Client: My target is a bacterial GAF domain-containing protein.

Target sequence: MTTLPANDDAVVKLRQVYASDGVRAAVVFLNSTTVHRFTSLYRFDGGTLRNITFYDRQNPHAEKCDDIPVEASYCVFVRDLHSAFLVSDAPEDDRVEGHANRATVKRYCGVPLRDRDGKMFGSICHFDLSPGPISDRDVELLEHMASLLRPTF

Starting minibinder sequence: GLTPEDQAILGLLDGLEDYLDQFAEAIRSGEASDEEIEDVREQAETYANYIYKQRGKVPPSVRARAEALFARFDALDAEYNQ

In silico complex, binder last:
């Protein structure tokens, strides 16, 4: 995975948007950098995945989605593996066999969010209803966002 | 046999039942704080609401179980609020 430099245009813009306009604006900006339809920010709370903010480029006025069981999202794999989790074609990926969303969420990339003590508290992800590639850039920008969120949570 | 989709629903029902067991124990033990009871209540509610929204996709073979678990949540919630 190629690490984006600190002066990359998107990294600089992400930092500026977060600093000036907050978390929701940063999530919307992240979605503008990917071909995935959805970008979402979650907190883990026991077995519940709590939505902090949500962006659907086809329904941009929706700012939140429901809190759900964590195992109803591929974020369960981010939590359990303590690492990024990437699925380019869920129907063809045996790791998600038997998952409630396998027929619906066909592309996903998510990364863990850690606080200042290194404790995982959530995840940030892109996902889509059609299979397709996940670029290194998608993951690297999510990881930059995770770093920006560390002091806040 | 059960499809992977049916197995996913069963897993969610198992999760709901587990949180309902924890909720019942928390109410009845006399040892849980109000915060602890509310936490497990909210976990059970999240599972119940999700499964309820998926109820049109719940296979007939497990529909009675789902309805029984929803009724159990309502009963425990009423007990807690007494």
């Amino acid at each position: 995975m190629t690490t984006l430099p600190a002066n990359d245009d998107a990294v600089v813009k992400l930092r500026q948007v977060y600093a000036s306009d907050g978390v929701r604006a940063a999530v919307v900006f992240l979605n503008s950098t990917t071909v995935h339809r959805f970008t979402s920010l979650y907190r883990f709370d026991g077995g519940t995945l709590r939505n902090i903010t949500f962006y659907d480029r086809q329904n941009p006025h929706a700012e939140k989605c429901d809190d759900i069981p964590v195992e109803a999202s591929y974020c369960v794999f981010v939590r359990d593996l303590h690492s990024a989790f990437l699925v380019s074609d869920a129907p063809e990926d045996d790791r998600v066999e038997g998952h409630a969303n396998r027929a619906t969420v066909k592309r996903y990339c998510g990364v863990p969010l850690r606080d200042r003590d290194g404790k995982m508290f959530g995840s940030i992800c892109h996902f889509d209803l059609s299979p397709g590639p996940i670029s290194d850039r998608d993951v690297e920008l999510l990881e930059h966002m995770a770093s920006l969120l560390r002091p806040t949570f | 046999g059960l499809t992977p989709e049916d197995q996913a629903i069963l897993g969610l029902l198992d999760g709901l039942e587990d949180y309902l067991d924890q909720f019942a124990e928390a109410i009845r033990s006399g040892e849980a704080s109000d915060e602890e009871i509310e936490d497990v209540r909210e976990q059970a509610e999240t599972y119940a609401n999700y499964i309820y929204k998926q109820r049109g996709k719940v296979p007939p073979s497990v529909r009675a179980r789902a309805e029984a678990l929803f009724a159990r949540f309502d009963a425990l919630d009423a007990e807690y609020n007494q």

Consultant: All structures and binding outcomes here are computed predictions, not measurements.

Client: Would Q to H at position 43 of the binder tighten or loosen the grip on the target?

Consultant: Tighten it, the predictions say. On the binder's second helix, Q43 hydrogen-bonds to target T48 and the backbone of D45, G47 and T48, and touches G46. H43 keeps a bond to T48 and rests against D45. Meanwhile, binder Y47 gains packing and a backbone bond at target G47, while binder T46 loses some packing. The rigid ring may seat the helix better. This variant becomes the baseline.

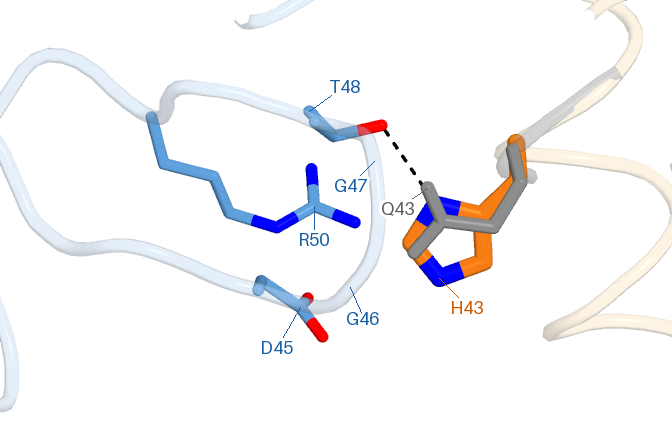
Q to H at position 43 near target D45, G47 and T48, with the old side chain gray, the new one orange and target residues blue. In every panel, a dashed line is a polar contact in that particular model; a bond that most other predictions lack is treated as absent in the text.

Client: Should I prioritize T to A at position 46 when choosing which binders to make?

Consultant: No, deprioritize it; predicted binding falls sharply. T46, on the second helix, packs against target I68, whereas alanine only grazes that residue and nearby T48, D67 and P69. A lone methyl group seems too small to fill the space.

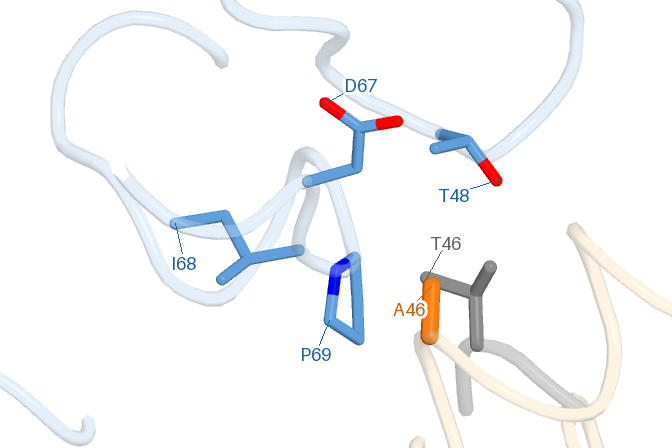
T to A at position 46, with target T48, D67, I68 and P69.

Client: Predict the consequence of Y to M at position 19 for target engagement.

Consultant: Probably much weaker engagement. From the first helix, Y19 lies against target G47 and hydrogen-bonds to its backbone. Methionine makes no lasting contact, and binder Y47 loses packing too. Glycine leaves its backbone accessible, which probably suits a ring tipped with a hydroxyl.

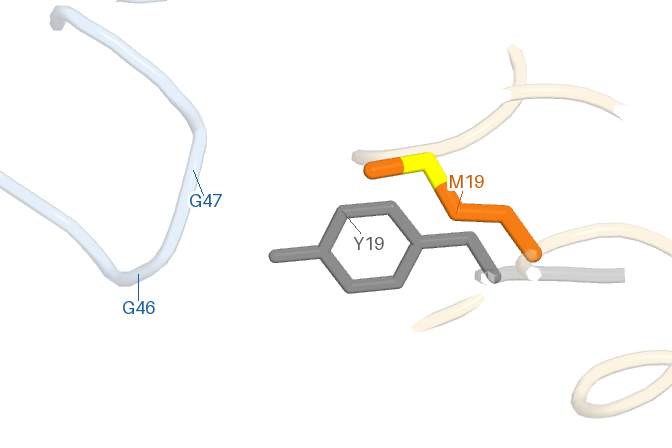
Y to M at position 19, beside target G46 and G47.

Client: Would H to N at position 43, with Y to M at position 50, tighten or loosen the grip?

Consultant: Loosen it greatly, by prediction. In the baseline, H43 meets target D45 and T48, while Y50, further along the second helix, covers target I68, P69 and A72. The variant cannot be placed reliably on the target, so its contacts are unknown, and neither substitution can be blamed alone.

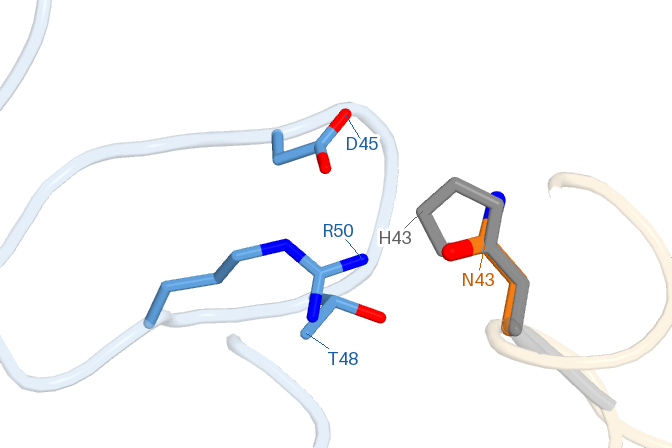
H to N at position 43, overlaid on the baseline's pose near target D45, T48 and R50.

Client: Should I prioritize Y to I at position 50?

Consultant: No; expected binding drops steeply. Again there is no dependable bound arrangement to inspect. My inference is that a short, branched side chain cannot replace the broad ring lying across target I68, P69 and A72.

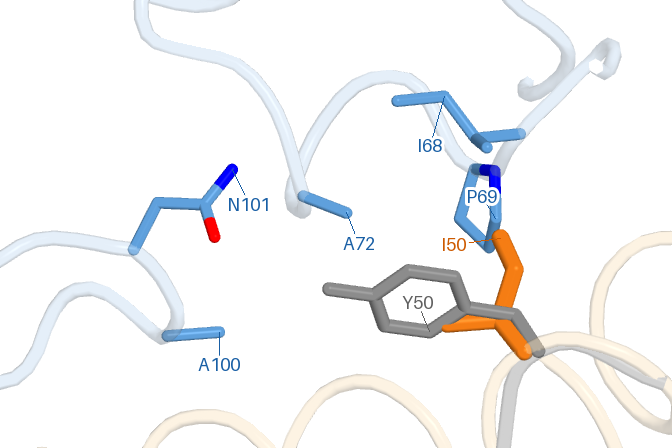
Y to I at position 50, overlaid on the baseline's pose near target I68, P69 and A72.

Client: What do you predict for engagement with Y to L at position 47?

Consultant: Probably far weaker engagement. Binder Y47 packs against target G47, P69 and E71, with hydrogen bonds to E71 and the G47 backbone. The leucine variant's placement is uncertain, so the cause is too, but leucine offers neither a flat ring nor a hydroxyl.

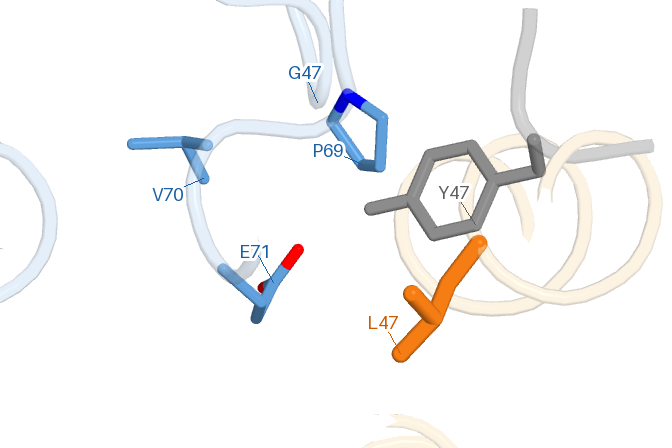
Y to L at position 47, with target G47, P69 and E71.

Client: Would Y to L at position 19 tighten or loosen the grip?

Consultant: Loosen it, in the model. Leucine gives up tyrosine's packing and backbone bond at target G47 and finds no stable partner, while binder Y47 again sheds packing. As with methionine, being hydrophobic appears insufficient here.

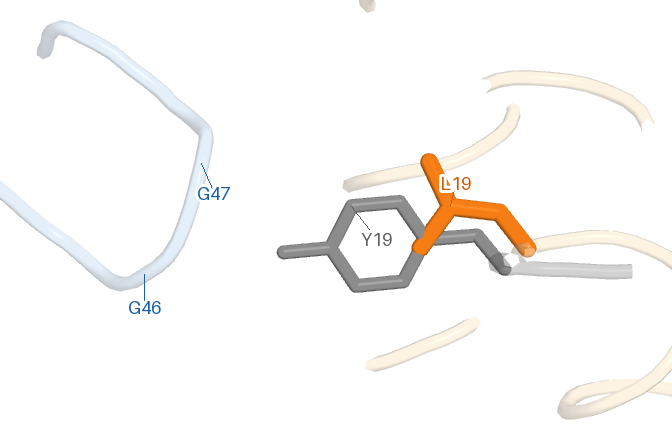
Y to L at position 19, beside target G46 and G47.

Client: Should I prioritize A to L at position 8 together with K to R at position 57?

Consultant: No particular reason; predicted binding is about unchanged. On the first helix, L8 touches target H99 and A100, as alanine already does. On the second, R57 reaches target A100 and bonds to its backbone, where lysine has no steady partner. Other contacts come and go, including a loss of packing between binder Y50 and target I68, so gains and losses may cancel. Neither substitution is kept.

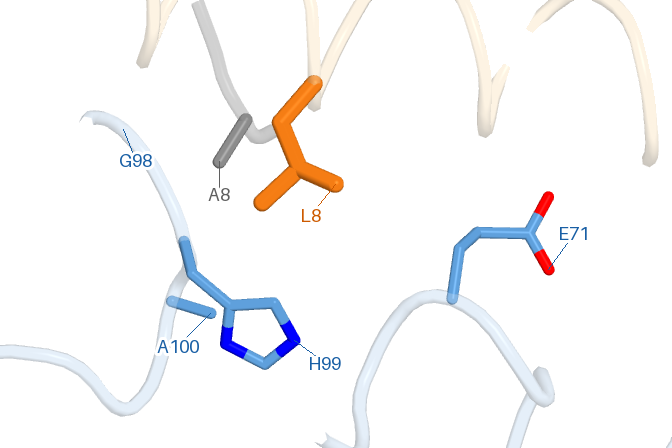
A to L at position 8, with target G98, H99 and A100.

Client: Predict the consequence of T to L at position 46.

Consultant: Probably weaker engagement. Leucine touches target T48, D67 and P69 as well as threonine's partner I68, so the contacts alone don't explain the decline. Since alanine also fares poorly, the site may prefer threonine's intermediate size, branching or partial polarity.

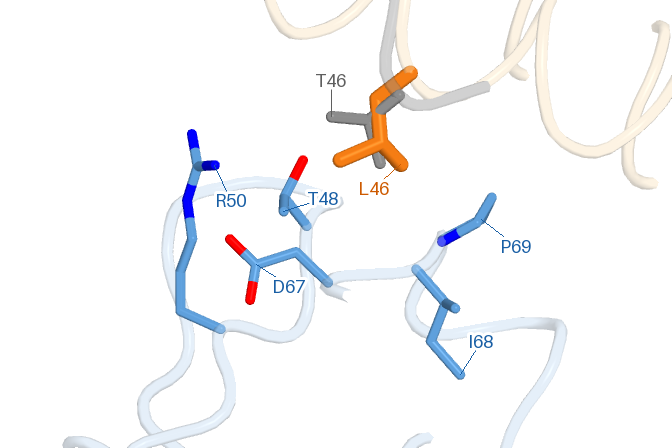
T to L at position 46, with target T48, D67, I68 and P69.

Client: Would E to Y at position 42, plus Y to V at position 47, tighten or loosen the grip?

Consultant: Loosen it considerably, as modelled. On the second helix, E42 forms a salt bridge with target R50. Y42 trades that for packing on target T48, R50 and D67 and a hydrogen bond to D67. V47 retains only target P69, losing G47 and E71. The earlier leucine result makes the missing ring at 47 a plausible cause, but this pair doesn't isolate it.

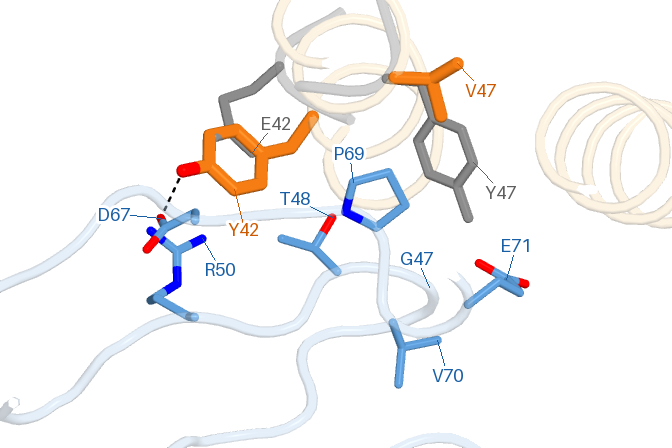
Y to V at position 47 and E to Y at position 42, with target G47, R50, D67, P69 and E71.

Client: Is Y to S at position 19 one to prioritize?

Consultant: No; computed binding falls a long way. Serine has a hydroxyl but holds no contact with the target, presumably because it is too short to reach G47 as tyrosine does. Binder Y47 also loses its bond to that backbone.

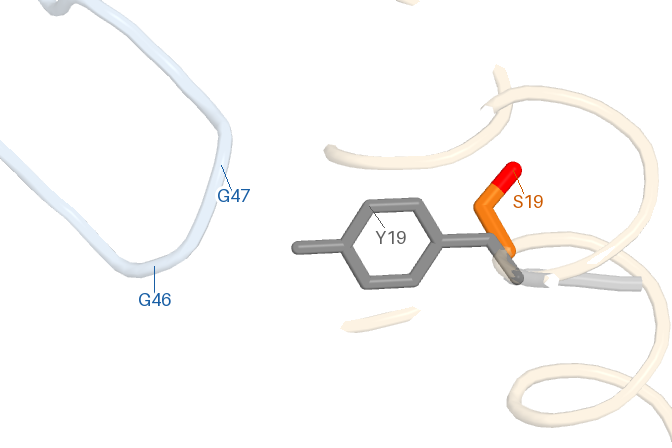
Y to S at position 19, beside target G46 and G47.

Client: Predict the consequence of G to R at position 11 with E to S at position 42.

Consultant: Probably stronger engagement. G11, on the first helix, has no regular partner, whereas the long arginine hydrogen-bonds to the backbone of target G98. S42 replaces the salt bridge to target R50 with a hydrogen bond, and binder T46 gains packing on target T48 and D67, though Y19 loses its packing on target G47. Either substitution could be responsible, and both enter the baseline.

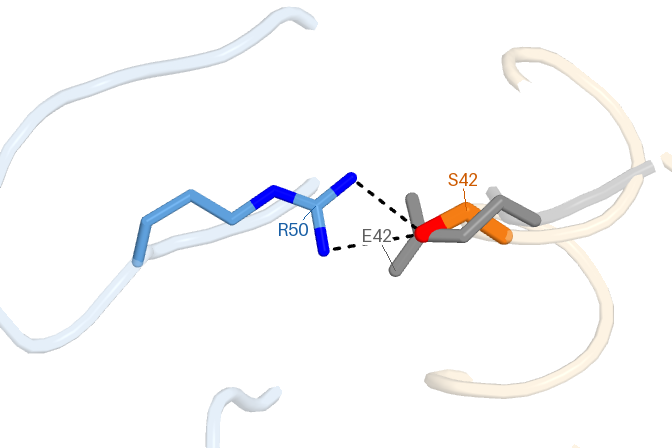
E to S at position 42, beside target R50.

Client: Would V to A at position 40 tighten or loosen the grip?

Consultant: Neither, likely. This position is on the second helix, but neither valine nor alanine consistently touches the target, which fits the lack of a predicted effect. The baseline keeps valine.

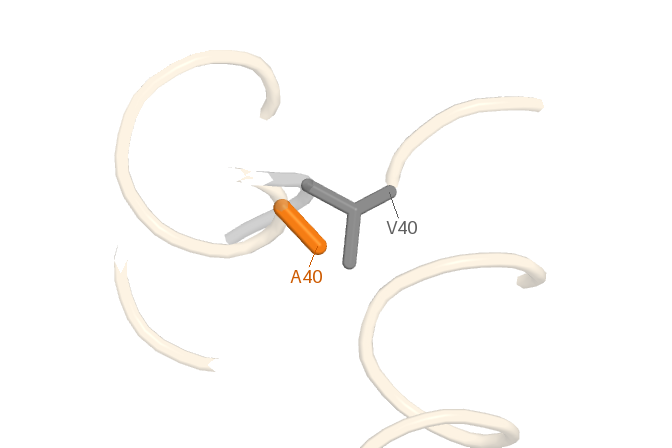
V to A at position 40, with no target residue close enough to draw.

Client: Should I prioritize Y to H at position 19 combined with T to S at position 46?

Consultant: No; predicted binding is far weaker. H19 loses tyrosine's bond to the target G47 backbone, and binder Y47 loses its own bond there. S46 still touches target D67 and I68 but swaps packing on T48 for a hydrogen bond. Histidine's shorter reach would fit the other results at 19, although losing threonine's methyl group may also matter.

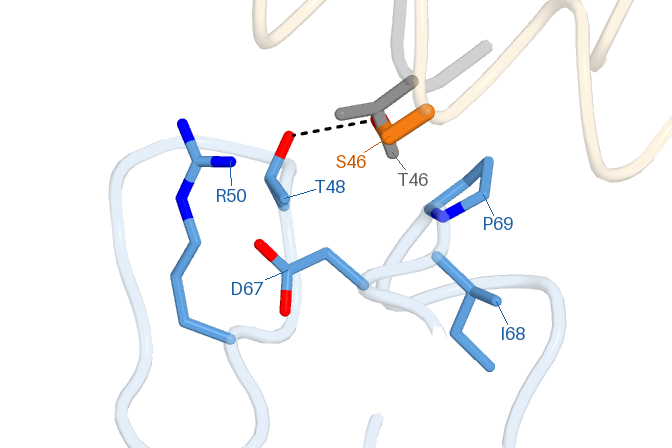
T to S at position 46, with target T48, D67 and I68.

Client: What would E to F at position 5 do to engagement?

Consultant: Probably strengthen it. Near the start of the first helix, E5 makes no sustained contact, while phenylalanine settles against target A100. Covering that small nonpolar side chain plausibly extends the interface while leaving the rest intact. F5 joins the baseline.

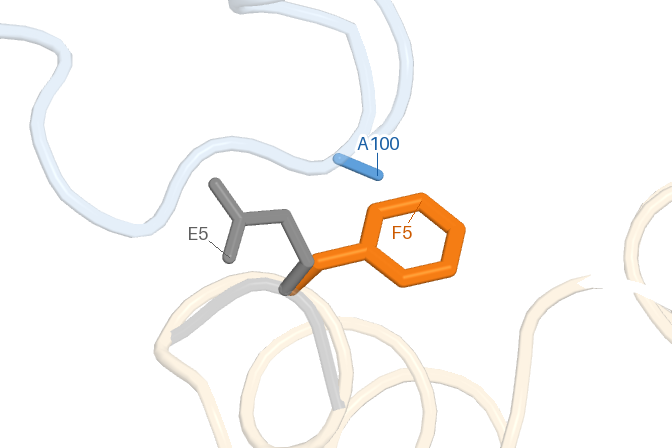
E to F at position 5, beside target A100.

Client: Would A to I at position 8 tighten or loosen the grip?

Consultant: Loosen it, going by the prediction. A8 sits against target A100, whereas isoleucine meets G98 and H99. Binder R11 exchanges its bond to target G98 for a salt bridge with E71, and binder Y47 loses its bond to E71. Leucine is tolerated in an earlier paired variant, so the trouble may be branching close to the backbone more than size.

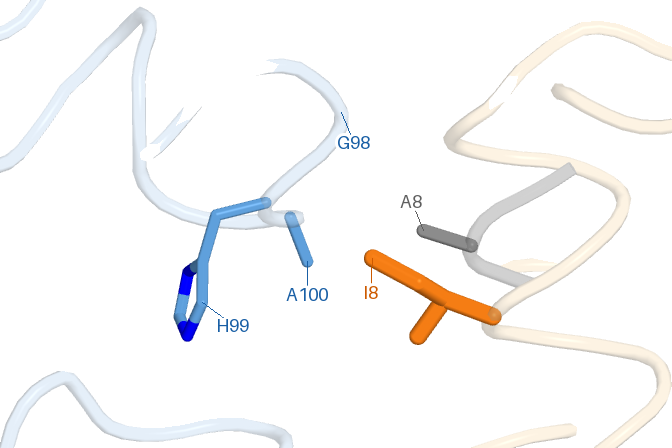
A to I at position 8, with target G98, H99 and A100.

Client: Should I prioritize S to H at position 42?

Consultant: No particular reason; expected binding stays about level. Histidine keeps serine's hydrogen bond to target R50, adds one to D67 and packs against both, while binder T46 loses touch with target T48. The added contacts bring no apparent net benefit, so serine stays.

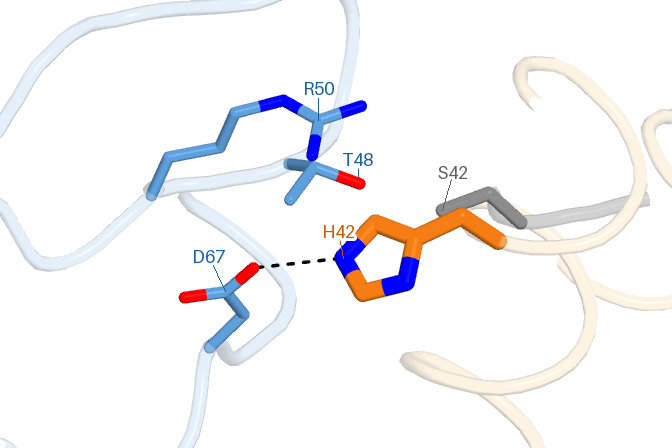
S to H at position 42, with target T48, R50 and D67.

Client: Predict the consequence of H to L at position 43.

Consultant: Probably much weaker engagement. Leucine rests on target G47 and T48 instead of D45 and cannot make histidine's hydrogen bond to T48. Binder Y19 and S42 lose their bonds to the target as well. Binder D39 no longer sits near the like charge of target D45, but any relief seems outweighed. A polar side chain here may help align the neighboring contacts.

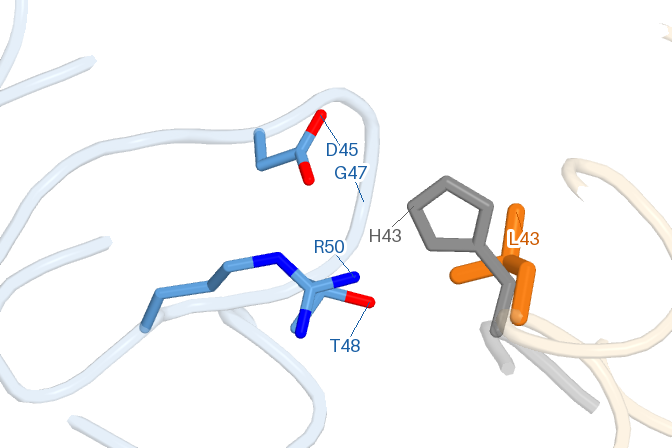
H to L at position 43, with target D45, G47 and T48.

Client: Would Y to F at position 47 tighten or loosen the grip?

Consultant: Neither, the predictions suggest. Phenylalanine loses the hydrogen bonds to target E71 and the G47 backbone but preserves packing on G47 and P69. Set beside the leucine result, this implies that the aromatic ring matters more than the hydroxyl. The baseline retains tyrosine.

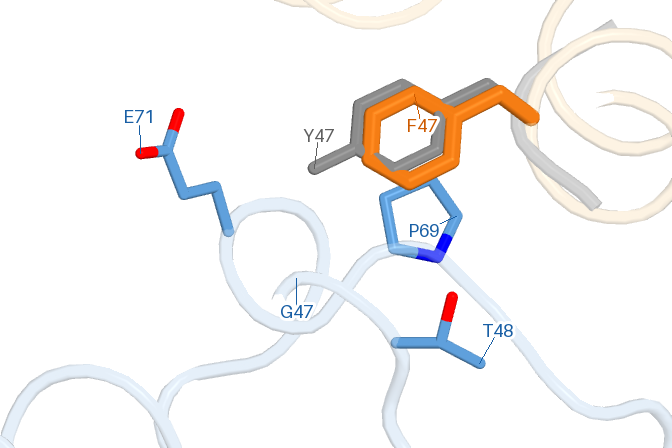
Y to F at position 47, with target G47, P69 and E71.

Client: Which variant ranks best overall?

Consultant: The one combining E to F at position 5, G to R at position 11, E to S at position 42 and Q to H at position 43. Its predicted binding is far better than the starting design's, and its interface is modelled with confidence.

Final sequence: GLTPFDQAILRLLDGLEDYLDQFAEAIRSGEASDEEIEDVRSHAETYANYIYKQRGKVPPSVRARAEALFARFDALDAEYNQ

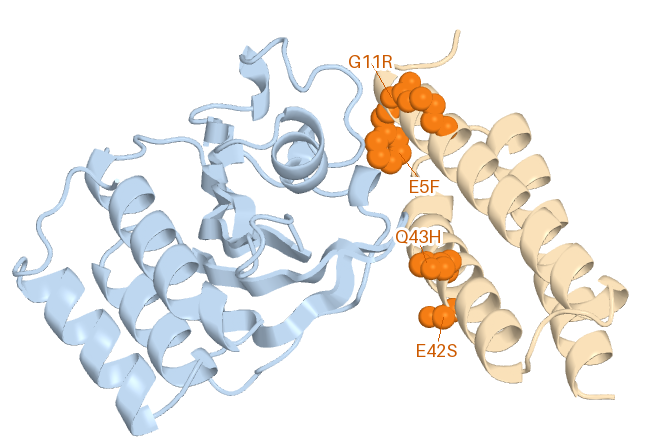
The whole final complex, with the target pale blue, the binder pale orange and side chains that differ from the start as orange spheres.

Client: So what does this target want from a binder?

Consultant: The predictions favor aromatic rings at binder positions 47 and 50, against the target surface around P69, with either tyrosine or phenylalanine serving at 47. They favor tyrosine at 19 to reach the target G47 backbone, histidine at 43 to bond with target T48, and threonine at 46 to fit against target I68.

Along the target loop from G98 to A100, the preferred design has phenylalanine at 5, a small alanine at 8 and arginine at 11, although arginine's benefit is seen only together with serine at 42. Serine and histidine at 42 do about equally well opposite target R50. Binder K53 forms a salt bridge with target D66, but no variant tests its importance.

The predictions argue against nonaromatic replacements at 47 or 50, shorter or hydroxyl-free side chains at 19, leucine at 43, alanine or leucine at 46, and isoleucine at 8. They reward side chains that fit their own site while preserving the main contacts around them, and extra contacts alone do not ensure stronger predicted binding.